# Side-chain replacements in an antibody Fv directed at a biotin carboxyl carrier protein

The target was the acetyl-CoA carboxylase biotin carboxyl carrier protein subunit from an unclassified *Roseovarius*.

Target sequence: MARTEITATVTGSVWEVPVSVGDSVLEGDELVVAEAMKMEIAIAATVSGTVVELRVAKDDEIEEGAVIAVIES

Starting Fv, numbered sequentially along each chain: VH: EVQLVQSGAELKKPGESLKISCKASGYSFTRERIVWVRQMPGEGLEWMGSILPSNSGSRYSLSFEGRVTFSVDKSTTTAYLQWSSLKVSDSAIYYCARRSRSVLLGGALDPWGQGTLVTVSS VL: DIVMTQSPSSLSASVGDRVTITCRASQSISNYLNWYQQKPGKAPKVLIYAASTLQSGIPSRFSGSGSGSHFTLTISSLQPEDFATYYCQEGGPVLPGTFGQGTKVEIK

The predicted pose of the binder on its target:
């Protein structure tokens, strides 16, 4: 089983986390919605699989490049 | 088949409450947002807000915050739009639509319900 | 707030004409741009999603292009059934999910 780290594509704050650990996701599914530079940006799954870790919650600060989730395929 | 079926037309008086429904079928209801859209007579489409059924997390446009409430019933896969006190200016067609959870689909609204006509008159 | 501006607000054209409708966002929205057609008395339906992807079942005379803040819907050869109002819509997670004001297409 492969594990893929999903990293933040922006620096900002987490507005919403529309998934939970254990959810099945497809490539492209929204994992974390962040507020950055007066925009809301979706950080998406880069692979299909199961969410096995979520490292952020609503209102957390995140930095570009930080791991926010792990998908197991 | 993915469907959104809305409740029937309503004829109401100012000050009355109203709750209209949007029954979803054919997809994982809890995983995709329901968007509510208003269309006043002869006017364009207005985004009212959205609700994510899994956690009832709601977003409202500034024009509608405090004026309507979104809710869901996960056991019946039904979304609701509710007013506590209708005004004549609430007369419009109200649509529900499913927002794709995938960034690959651009957040497109598909499908749409057939619309619920709400008429508020004295 | 994101403002979505369509141009023109209305147009009249003949069957067979090429029609172009533009949509401009007040800030970059990447490819989170969707196009809808609404006929009188009917719910809107999606024509194009993610700026340029044709929805299943939509005739190939419809196409979309653009990215960032400038987008175009093109009808290559207008048909009588294309009399409708067309809306662009920002579909990303940005609040609100704003519609353009609409473009009414009338057949001469």
């Amino acid at each position: 089983m492969a594990r893929t780290e999903i990293t933040a594509t922006v620096t900002g704050s987490v507005w919403e986390v529309p998934v939970s650990v254990g959810d099945s996701v497809l490539e492209g599914d929204e994992l974390v919605v962040a507020e950055a530079m007066k925009m809301e940006i979706a950080i998406a799954a880069t692979v299909s699989g199961t969410v096995v870790e979520l490292r952020v919650a609503k209102d957390d600060e995140i930095e570009e490049g930080a791991v926010i989730a792990v998908i197991e395929s | 088949e993915v469907q959104l079926v809305q409740s029937g037309a309503e004829l109401k008086k100012p000050g009355e409450s109203l709750k209209i429904s949007c029954k979803a079928s054919g997809y994982s209801f809890t995983r995709e947002r329901i968007v509510w859209v208003r269309q006043m007579p002869g006017e364009g489409l207005e985004w009212m807000g959205s609700i994510l059924p899994s956690n009832s997390g709601s977003r409202y446009s500034l024009s509608f915050e405090g004026r309507v409430t979104f809710s869901v019933d996960k056991s019946t896969t039904t979304a609701y739009l509710q007013w506590s006190s209708l005004k004549v200016s609430d007369s419009a067609i109200y649509y529900c639509a499913r927002r794709s959870r995938s960034v690959l689909l651009g957040g497109a609204l598909d499908p749409w319900g057939q619309g619920t006509l709400v008429t508020v008159s004295s | 707030d994101i403002v979505m501006t369509q141009s023109p607000s209305s147009l009249s054209a003949s069957v067979g004409d090429r029609v172009t409708i533009t949509c401009r966002a007040s800030q970059s929205i990447s490819n989170y741009l969707n196009w809808y057609q609404q006929k009188p008395g009917k719910a809107p339906k999606v024509l194009i999603y993610a700026a340029s992807t044709l929805q299943s079942g939509i005739p190939s005379r419809f196409s979309g292009s653009g990215s960032g803040s400038h987008f175009t819907l093109t009808i290559s050869s207008l048909q009588p059934e294309d009399f409708a109002t067309y809306y662009c819509q920002e579909g990303g997670p940005v609040l609100p999910g704003t519609f353009g004001q609409g473009t009414k297409v009338e057949i001469k």

All structures and effects on binding described here were computed predictions, not measurements.

## Round 1

Replacing heavy R33N, R59V and R101H together with light L95H made predicted binding far weaker than in the starting design, the initial reference. Heavy Arg33 (CDR-H1) and Arg59 (CDR-H2) had formed salt bridges with target Glu16, and heavy Arg101 (CDR-H3) with target Asp29. Light Leu95 (CDR-L3) had rested against target Glu40. The variant could not be placed reliably, plausibly because so much positive charge was withdrawn from an acidic surface.

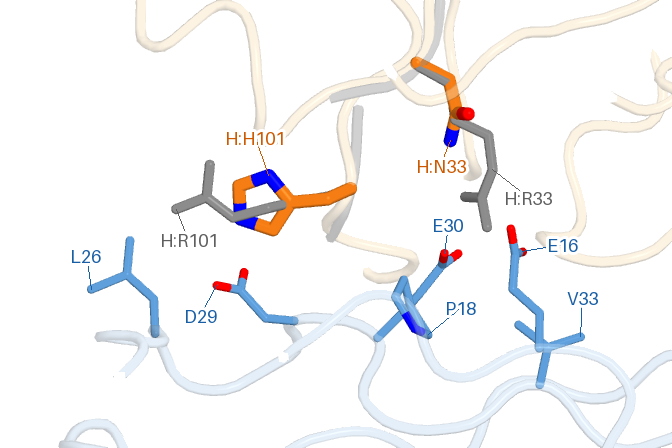
Heavy R101H and R33N overlaid on the reference pose near target Glu16, Asp29 and Glu30, with old side chains gray, new ones orange and target residues blue. Only one of the repeated predictions is pictured each time, with dashes for its possible hydrogen bonds; the text counts only contacts that most of the models share.

## Round 2

Heavy L52E and V103L, combined with light S28F and V94Y, greatly underperformed in silico. Heavy Leu52 (CDR-H2) had packed against target Pro18, heavy Val103 (CDR-H3) against Gly28 and Ala44, and light Val94 (CDR-L3) against Glu40. Light Ser28 (CDR-L1) had only grazed target Met39. No dependable pose emerged, so an added carboxylate beside an acidic target and extra bulk at close contacts were only possible explanations.

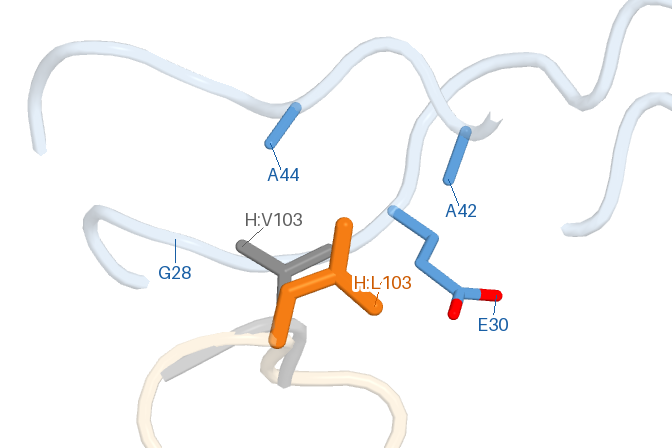
Heavy V103L with target Gly28, Glu30, Ala42 and Ala44.

## Round 3

The replacements heavy R99Y and L104T and light Q27Y and L95N were predicted to be very harmful. In CDR-H3, Arg99 had paired with target Glu30 and Leu104 had covered target Gly28. Light Leu95 had lain on target Glu40, while light Gln27 (CDR-L1) scarcely reached Lys38. The binding geometry became uncertain, perhaps reflecting the loss of both charge and nonpolar surface.

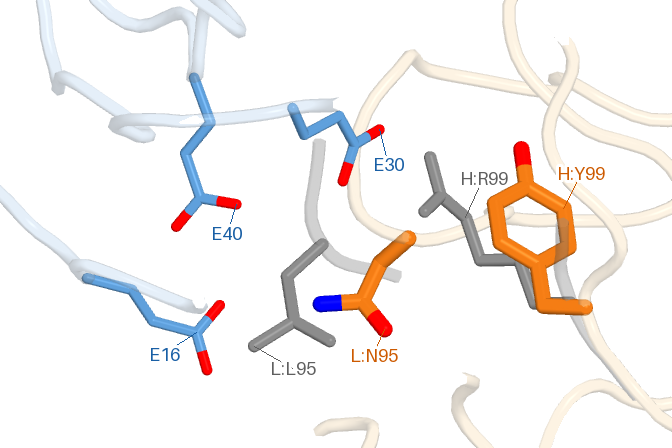
Light L95N and heavy R99Y overlaid on the reference pose, with target Glu16, Glu30 and Glu40.

## Round 4

Heavy R99Q, S102V and V103T with light Y32F were expected to reduce affinity sharply. Glutamine could not reproduce the salt bridge from heavy Arg99 to target Glu30, and threonine introduced a hydroxyl where heavy Val103 had packed on Gly28 and Ala44. Heavy Ser102 (CDR-H3) and light Tyr32 (CDR-L1) had made only marginal contact. Without a trustworthy pose, these effects could not be separated.

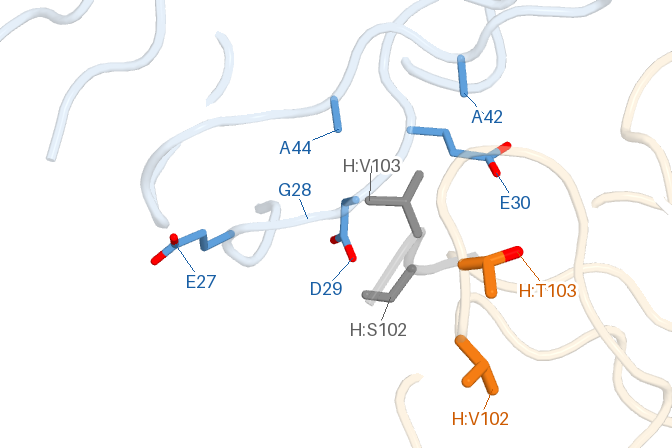
Heavy V103T and S102V beside target Glu27 to Glu30, Ala42 and Ala44.

## Round 5

Predicted binding was much weaker with heavy L52P, R59P and V103L and light P93D. Heavy Arg59 had lain against target Trp15 while pairing with Glu16, and light Pro93 (CDR-L3) had packed on target Val33, Glu40 and Ala42. The model found no convincing placement. The new prolines may have distorted CDR-H2, and the aspartate may have been repelled by Glu40.

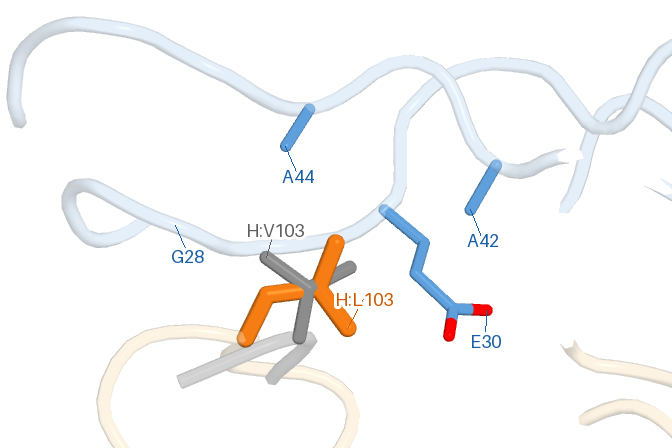
Heavy V103L near target Gly28, Ala42 and Ala44.

## Round 6

Heavy L52V paired with light L95N was predicted to weaken binding markedly. Heavy Val52 still packed on target Pro18, but light Asn95 only brushed target Glu40, losing the packing and backbone hydrogen bond seen with leucine. Heavy Arg31 gained contacts with target Leu26 and Asp29, and heavy Ser54 with Asp23, without making up the difference. The light-chain replacement looked the likelier cause, although it was not tested alone.

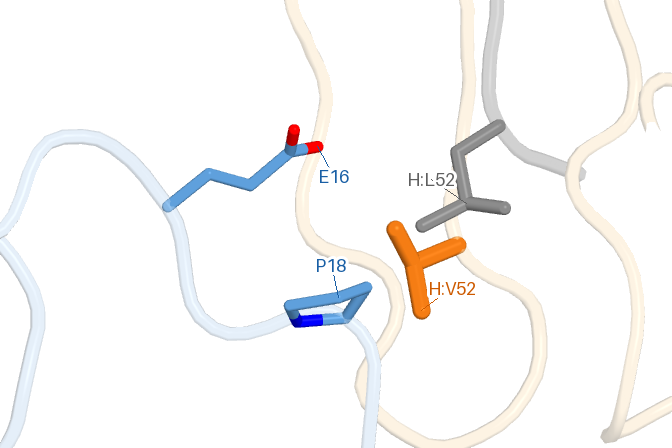
Heavy L52V with target Glu16 and Pro18.

## Round 7

A variant carrying heavy R101Y and L104V and light P93L and V94L underperformed by a wide margin in silico. Tyrosine removed the charge that heavy Arg101 had offered target Asp29. The other replacements stayed nonpolar but reshaped side chains that had fitted against target Gly28 and around Glu40. The pose was unreliable, leaving open whether charge or shape mattered more.

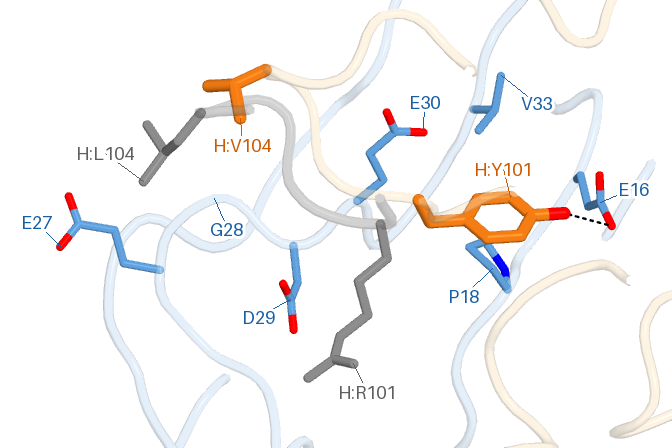
Heavy R101Y and L104V near target Pro18 and Glu27 to Glu30.

## Round 8

Together, heavy R99Q and light P93A were predicted to be strongly harmful. Heavy Gln99 made no lasting contact in place of the salt bridge to target Glu30, and light Ala93 merely skimmed target Glu40. Light Val94 also lost its packing on Glu40, while heavy Arg101 left target Asp29 for Pro18. The damage thus appeared to spread to neighbouring residues in both loops.

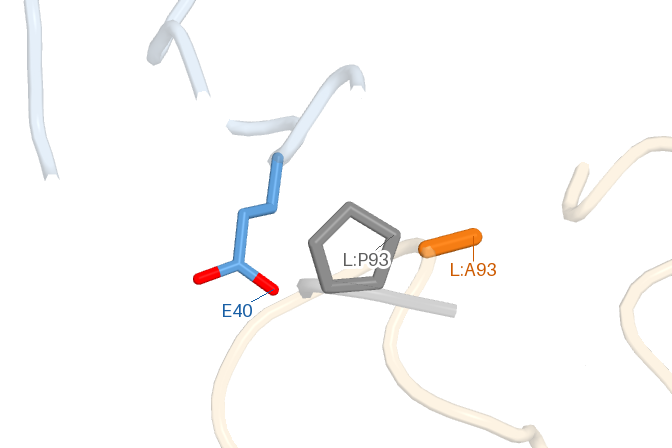
Light P93A near target Glu40, with the earlier binder overlaid on the new pose.

## Round 9

Rewriting heavy CDR-H3 with R99G, R101S, S102K and L104W was expected to reduce affinity greatly. The arginines that had paired with target Glu30 and Asp29 were gone, and a bulky tryptophan replaced the leucine on target Gly28. No credible pose was obtained. A lysine at heavy position 102 did not rescue the variant, suggesting that the placement of charge mattered as well as its presence.

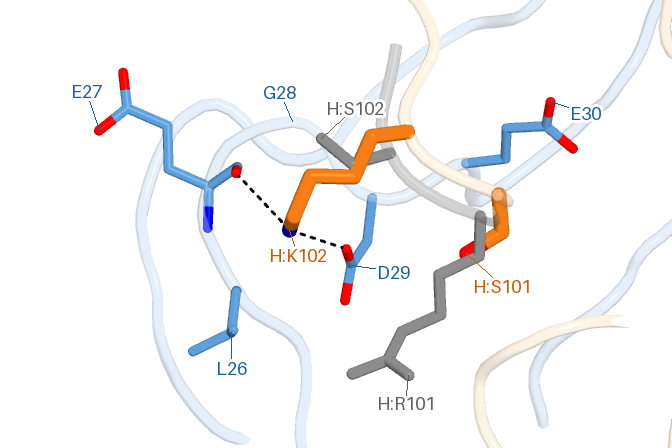
Heavy R101S and S102K beside target Leu26 to Glu30.

## Round 10

Heavy G57R, S58A and S102N with light N31S were predicted to strengthen binding, and the variant became the reference. In CDR-H2, where glycine had made no steady contact, Arg57 hydrogen-bonded to the backbone of target Trp15 and packed against Lys58, despite their like charges. Heavy Asn102 hydrogen-bonded to target Asp29 and the Glu27 backbone and packed on Gly28, engaging a loop that serine had hardly reached.

Heavy Asn55 also gained a hydrogen bond to target Glu16. Heavy Ala58 and light Ser31 stayed clear of the target, so the longer polar side chains were the most plausible source of the gain.

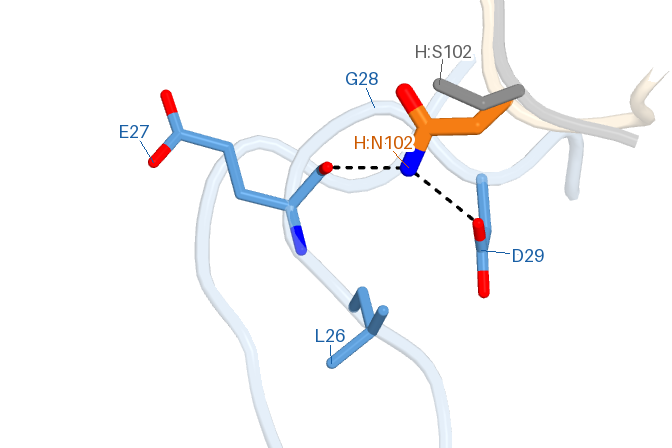
Heavy S102N with target Leu26, Glu27, Gly28 and Asp29.

## Round 11

Heavy S54W with light G91A, G92S and P93G outperformed the new reference in silico and took its place. Heavy Trp54 (CDR-H2) packed on target Pro18 and Val19, a nonpolar patch suited to an indole ring and unused by the serine. In CDR-L3, Ala91 made no steady contact, while Ser92 and Gly93 lightly touched the region around target Met39. Light Pro93 had itself been marginal since round 10.

Heavy Arg101 gained packing on target Pro18 and Glu30 and a hydrogen bond to the Pro18 backbone. Meanwhile, heavy Leu52 lost its packing on Pro18, Arg31 its hydrogen bond to target Ser24, and Arg99 its salt bridge to Glu30. The new contacts apparently outweighed those losses.

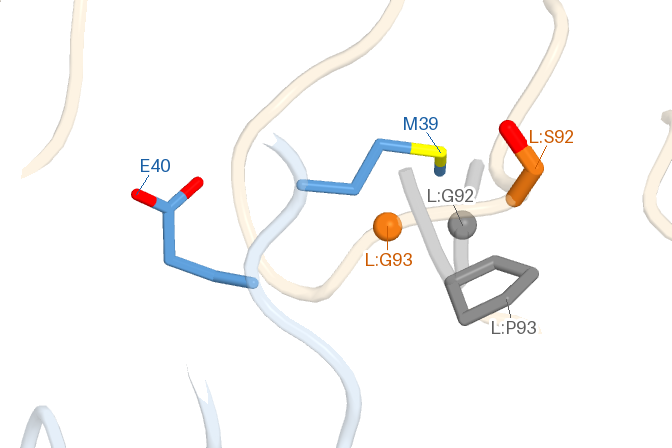
Light P93G and G92S near target Met39 and Glu40, with the earlier binder overlaid on the new pose.

## Round 12

Heavy L105D and A108R were predicted to be helpful and were carried into the reference. Neither CDR-H3 position touched the target steadily before or after, so the contacts did not explain the result. An indirect effect on loop conformation was possible.

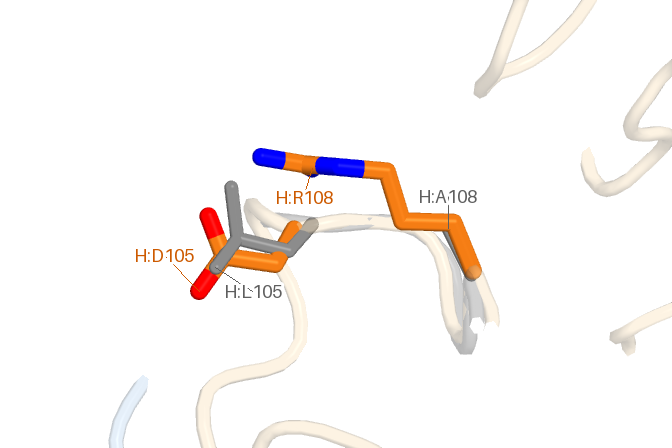
Heavy L105D and A108R, with no target residue close enough to be drawn.

## Round 13

With heavy R33N, R57W, R59A and N102M, predicted binding was far weaker. In the current reference, heavy Arg33 bridged target Glu16 and Glu30, while heavy Arg59 paired with Glu35 and Glu40. The replacements removed those charges along with the polar groups of heavy Arg57 and Asn102. No reliable pose remained, consistent with a surface that needed charged and hydrogen-bonding partners.

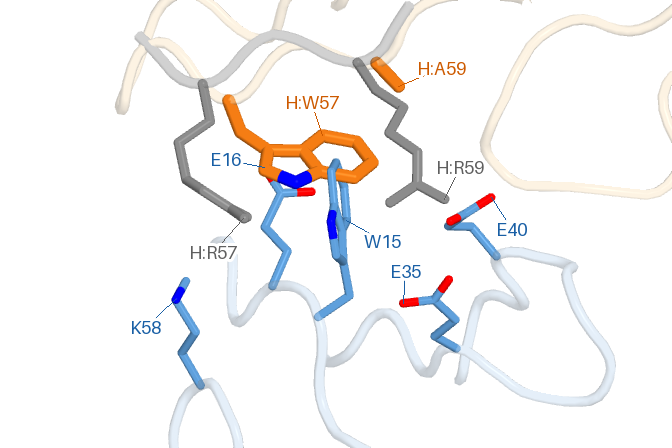
Heavy R57W and R59A overlaid on the reference pose, with target Trp15, Glu16, Glu35, Glu40 and Lys58.

## Round 14

Heavy L52G, R57L and R101G with light V94Q were expected to reduce affinity. Heavy Leu57 packed on target Trp15 and Lys58 but lacked the hydrogen bond of arginine. Heavy Gly101 kept only the backbone bond to target Glu30, and Gly52 lost an already faint contact. Light Val94 had nestled among target Val33, Glu40, Ile41 and Ala42, with a backbone bond to Glu40, whereas glutamine retained just the packing on Glu40. Several losses probably contributed.

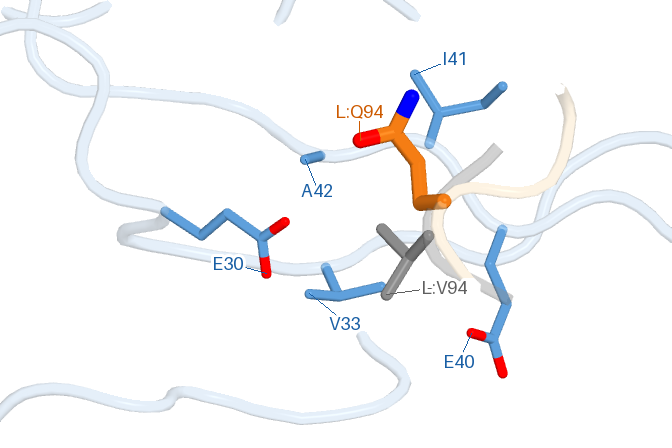
Light V94Q with target Val33, Glu40, Ile41 and Ala42.

## Round 15

The combination of heavy W54S, R57H and R101I with light V94P also underperformed in silico. Heavy Ser54 gave up most of the contact with target Pro18 and Val19, and heavy Ile101 held Glu30 but not Pro18. Light Pro94, lacking an amide hydrogen, lost the backbone bond to target Glu40 as well as the packing on Ile41 and Ala42. Heavy His57 gained a hydrogen bond to target Glu16, but heavy Asn55 lost its own.

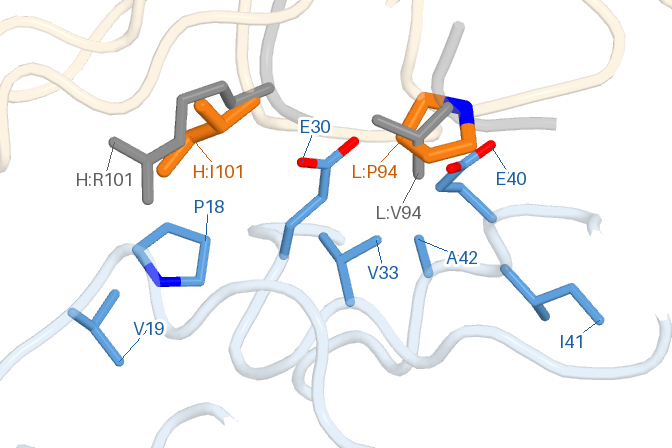
Light V94P and heavy R101I with target Pro18, Glu30, Val33 and Glu40 to Ala42.

## Round 16

Heavy N55D and L104S were predicted to weaken binding. In CDR-H2, aspartate turned a hydrogen bond with target Glu16 into a close approach of like charges. Heavy Ser104 no longer reached target Glu27 and Gly28, which leucine had covered. Either the repulsion or the lost packing could have accounted for the outcome.

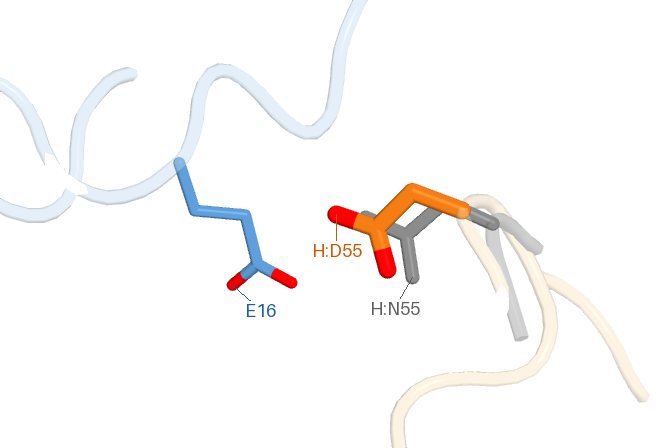
Heavy N55D beside target Glu16.

## Round 17

Heavy R33N, R57H, R59I and L104T left predicted binding much weaker. Heavy Asn33 and Thr104 made no steady contact, and His57 only grazed target Glu16. Heavy Ile59 still packed on target Trp15 but could not form salt bridges with Glu35 and Glu40. Nonpolar contact alone seemed a poor substitute for arginine.

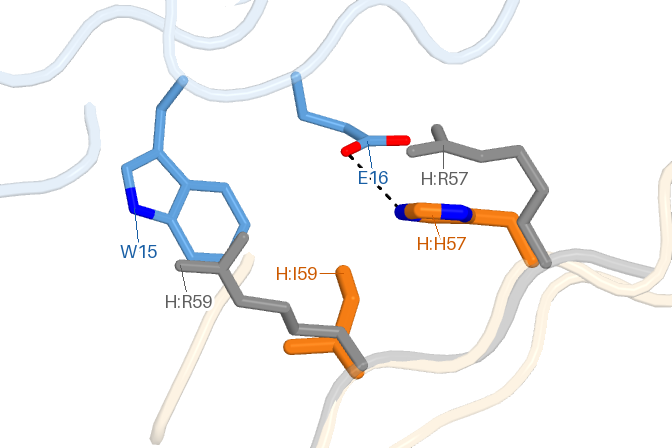
Heavy R57H and R59I near target Trp15 and Glu16, with the earlier binder overlaid on the new pose.

## What the predictions favored

The best design was that of round 12, which also carried the replacements from rounds 10 and 11. Its interface was modelled with confidence, and its predicted binding was far stronger than that of the starting Fv.

Final sequence: VH: EVQLVQSGAELKKPGESLKISCKASGYSFTRERIVWVRQMPGEGLEWMGSILPWNSRARYSLSFEGRVTFSVDKSTTTAYLQWSSLKVSDSAIYYCARRSRNVLDGGRLDPWGQGTLVTVSS VL: DIVMTQSPSSLSASVGDRVTITCRASQSISSYLNWYQQKPGKAPKVLIYAASTLQSGIPSRFSGSGSGSHFTLTISSLQPEDFATYYCQEASGVLPGTFGQGTKVEIK

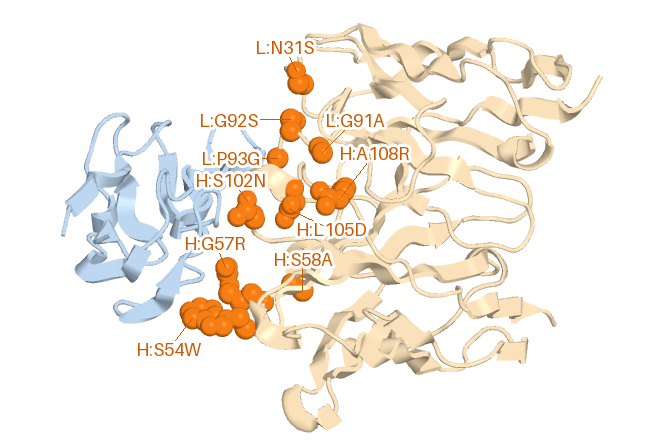
The final complex, with the target pale blue, the binder pale orange and side chains differing from the start shown as orange spheres.

Because replacements were always combined, preferences at single positions remained inferences. The predictions favored arginine at heavy 33 and 59, facing target Glu16, Glu30, Glu35 and Glu40. Arginine also suited heavy 57 and 101, where its length allowed both packing and hydrogen bonds to the target backbone at Trp15 and Pro18. Neutral amides fitted heavy 55, beside target Glu16, and heavy 102, along the loop from Glu27 to Asp29.

Nonpolar contacts completed the interface: a large aromatic at heavy 54 over target Pro18 and Val19, valine and leucine at heavy 103 and 104 around Gly28, and valine and leucine at light 94 and 95 around Glu40. Backbone hydrogen bonds from heavy 101 and 103 and light 94 tied those loops to the target.

The predictions disfavored removing the interface arginines, placing carboxylates beside target glutamates, exchanging the packing leucines for small polar residues, and disturbing the close-fitting valines.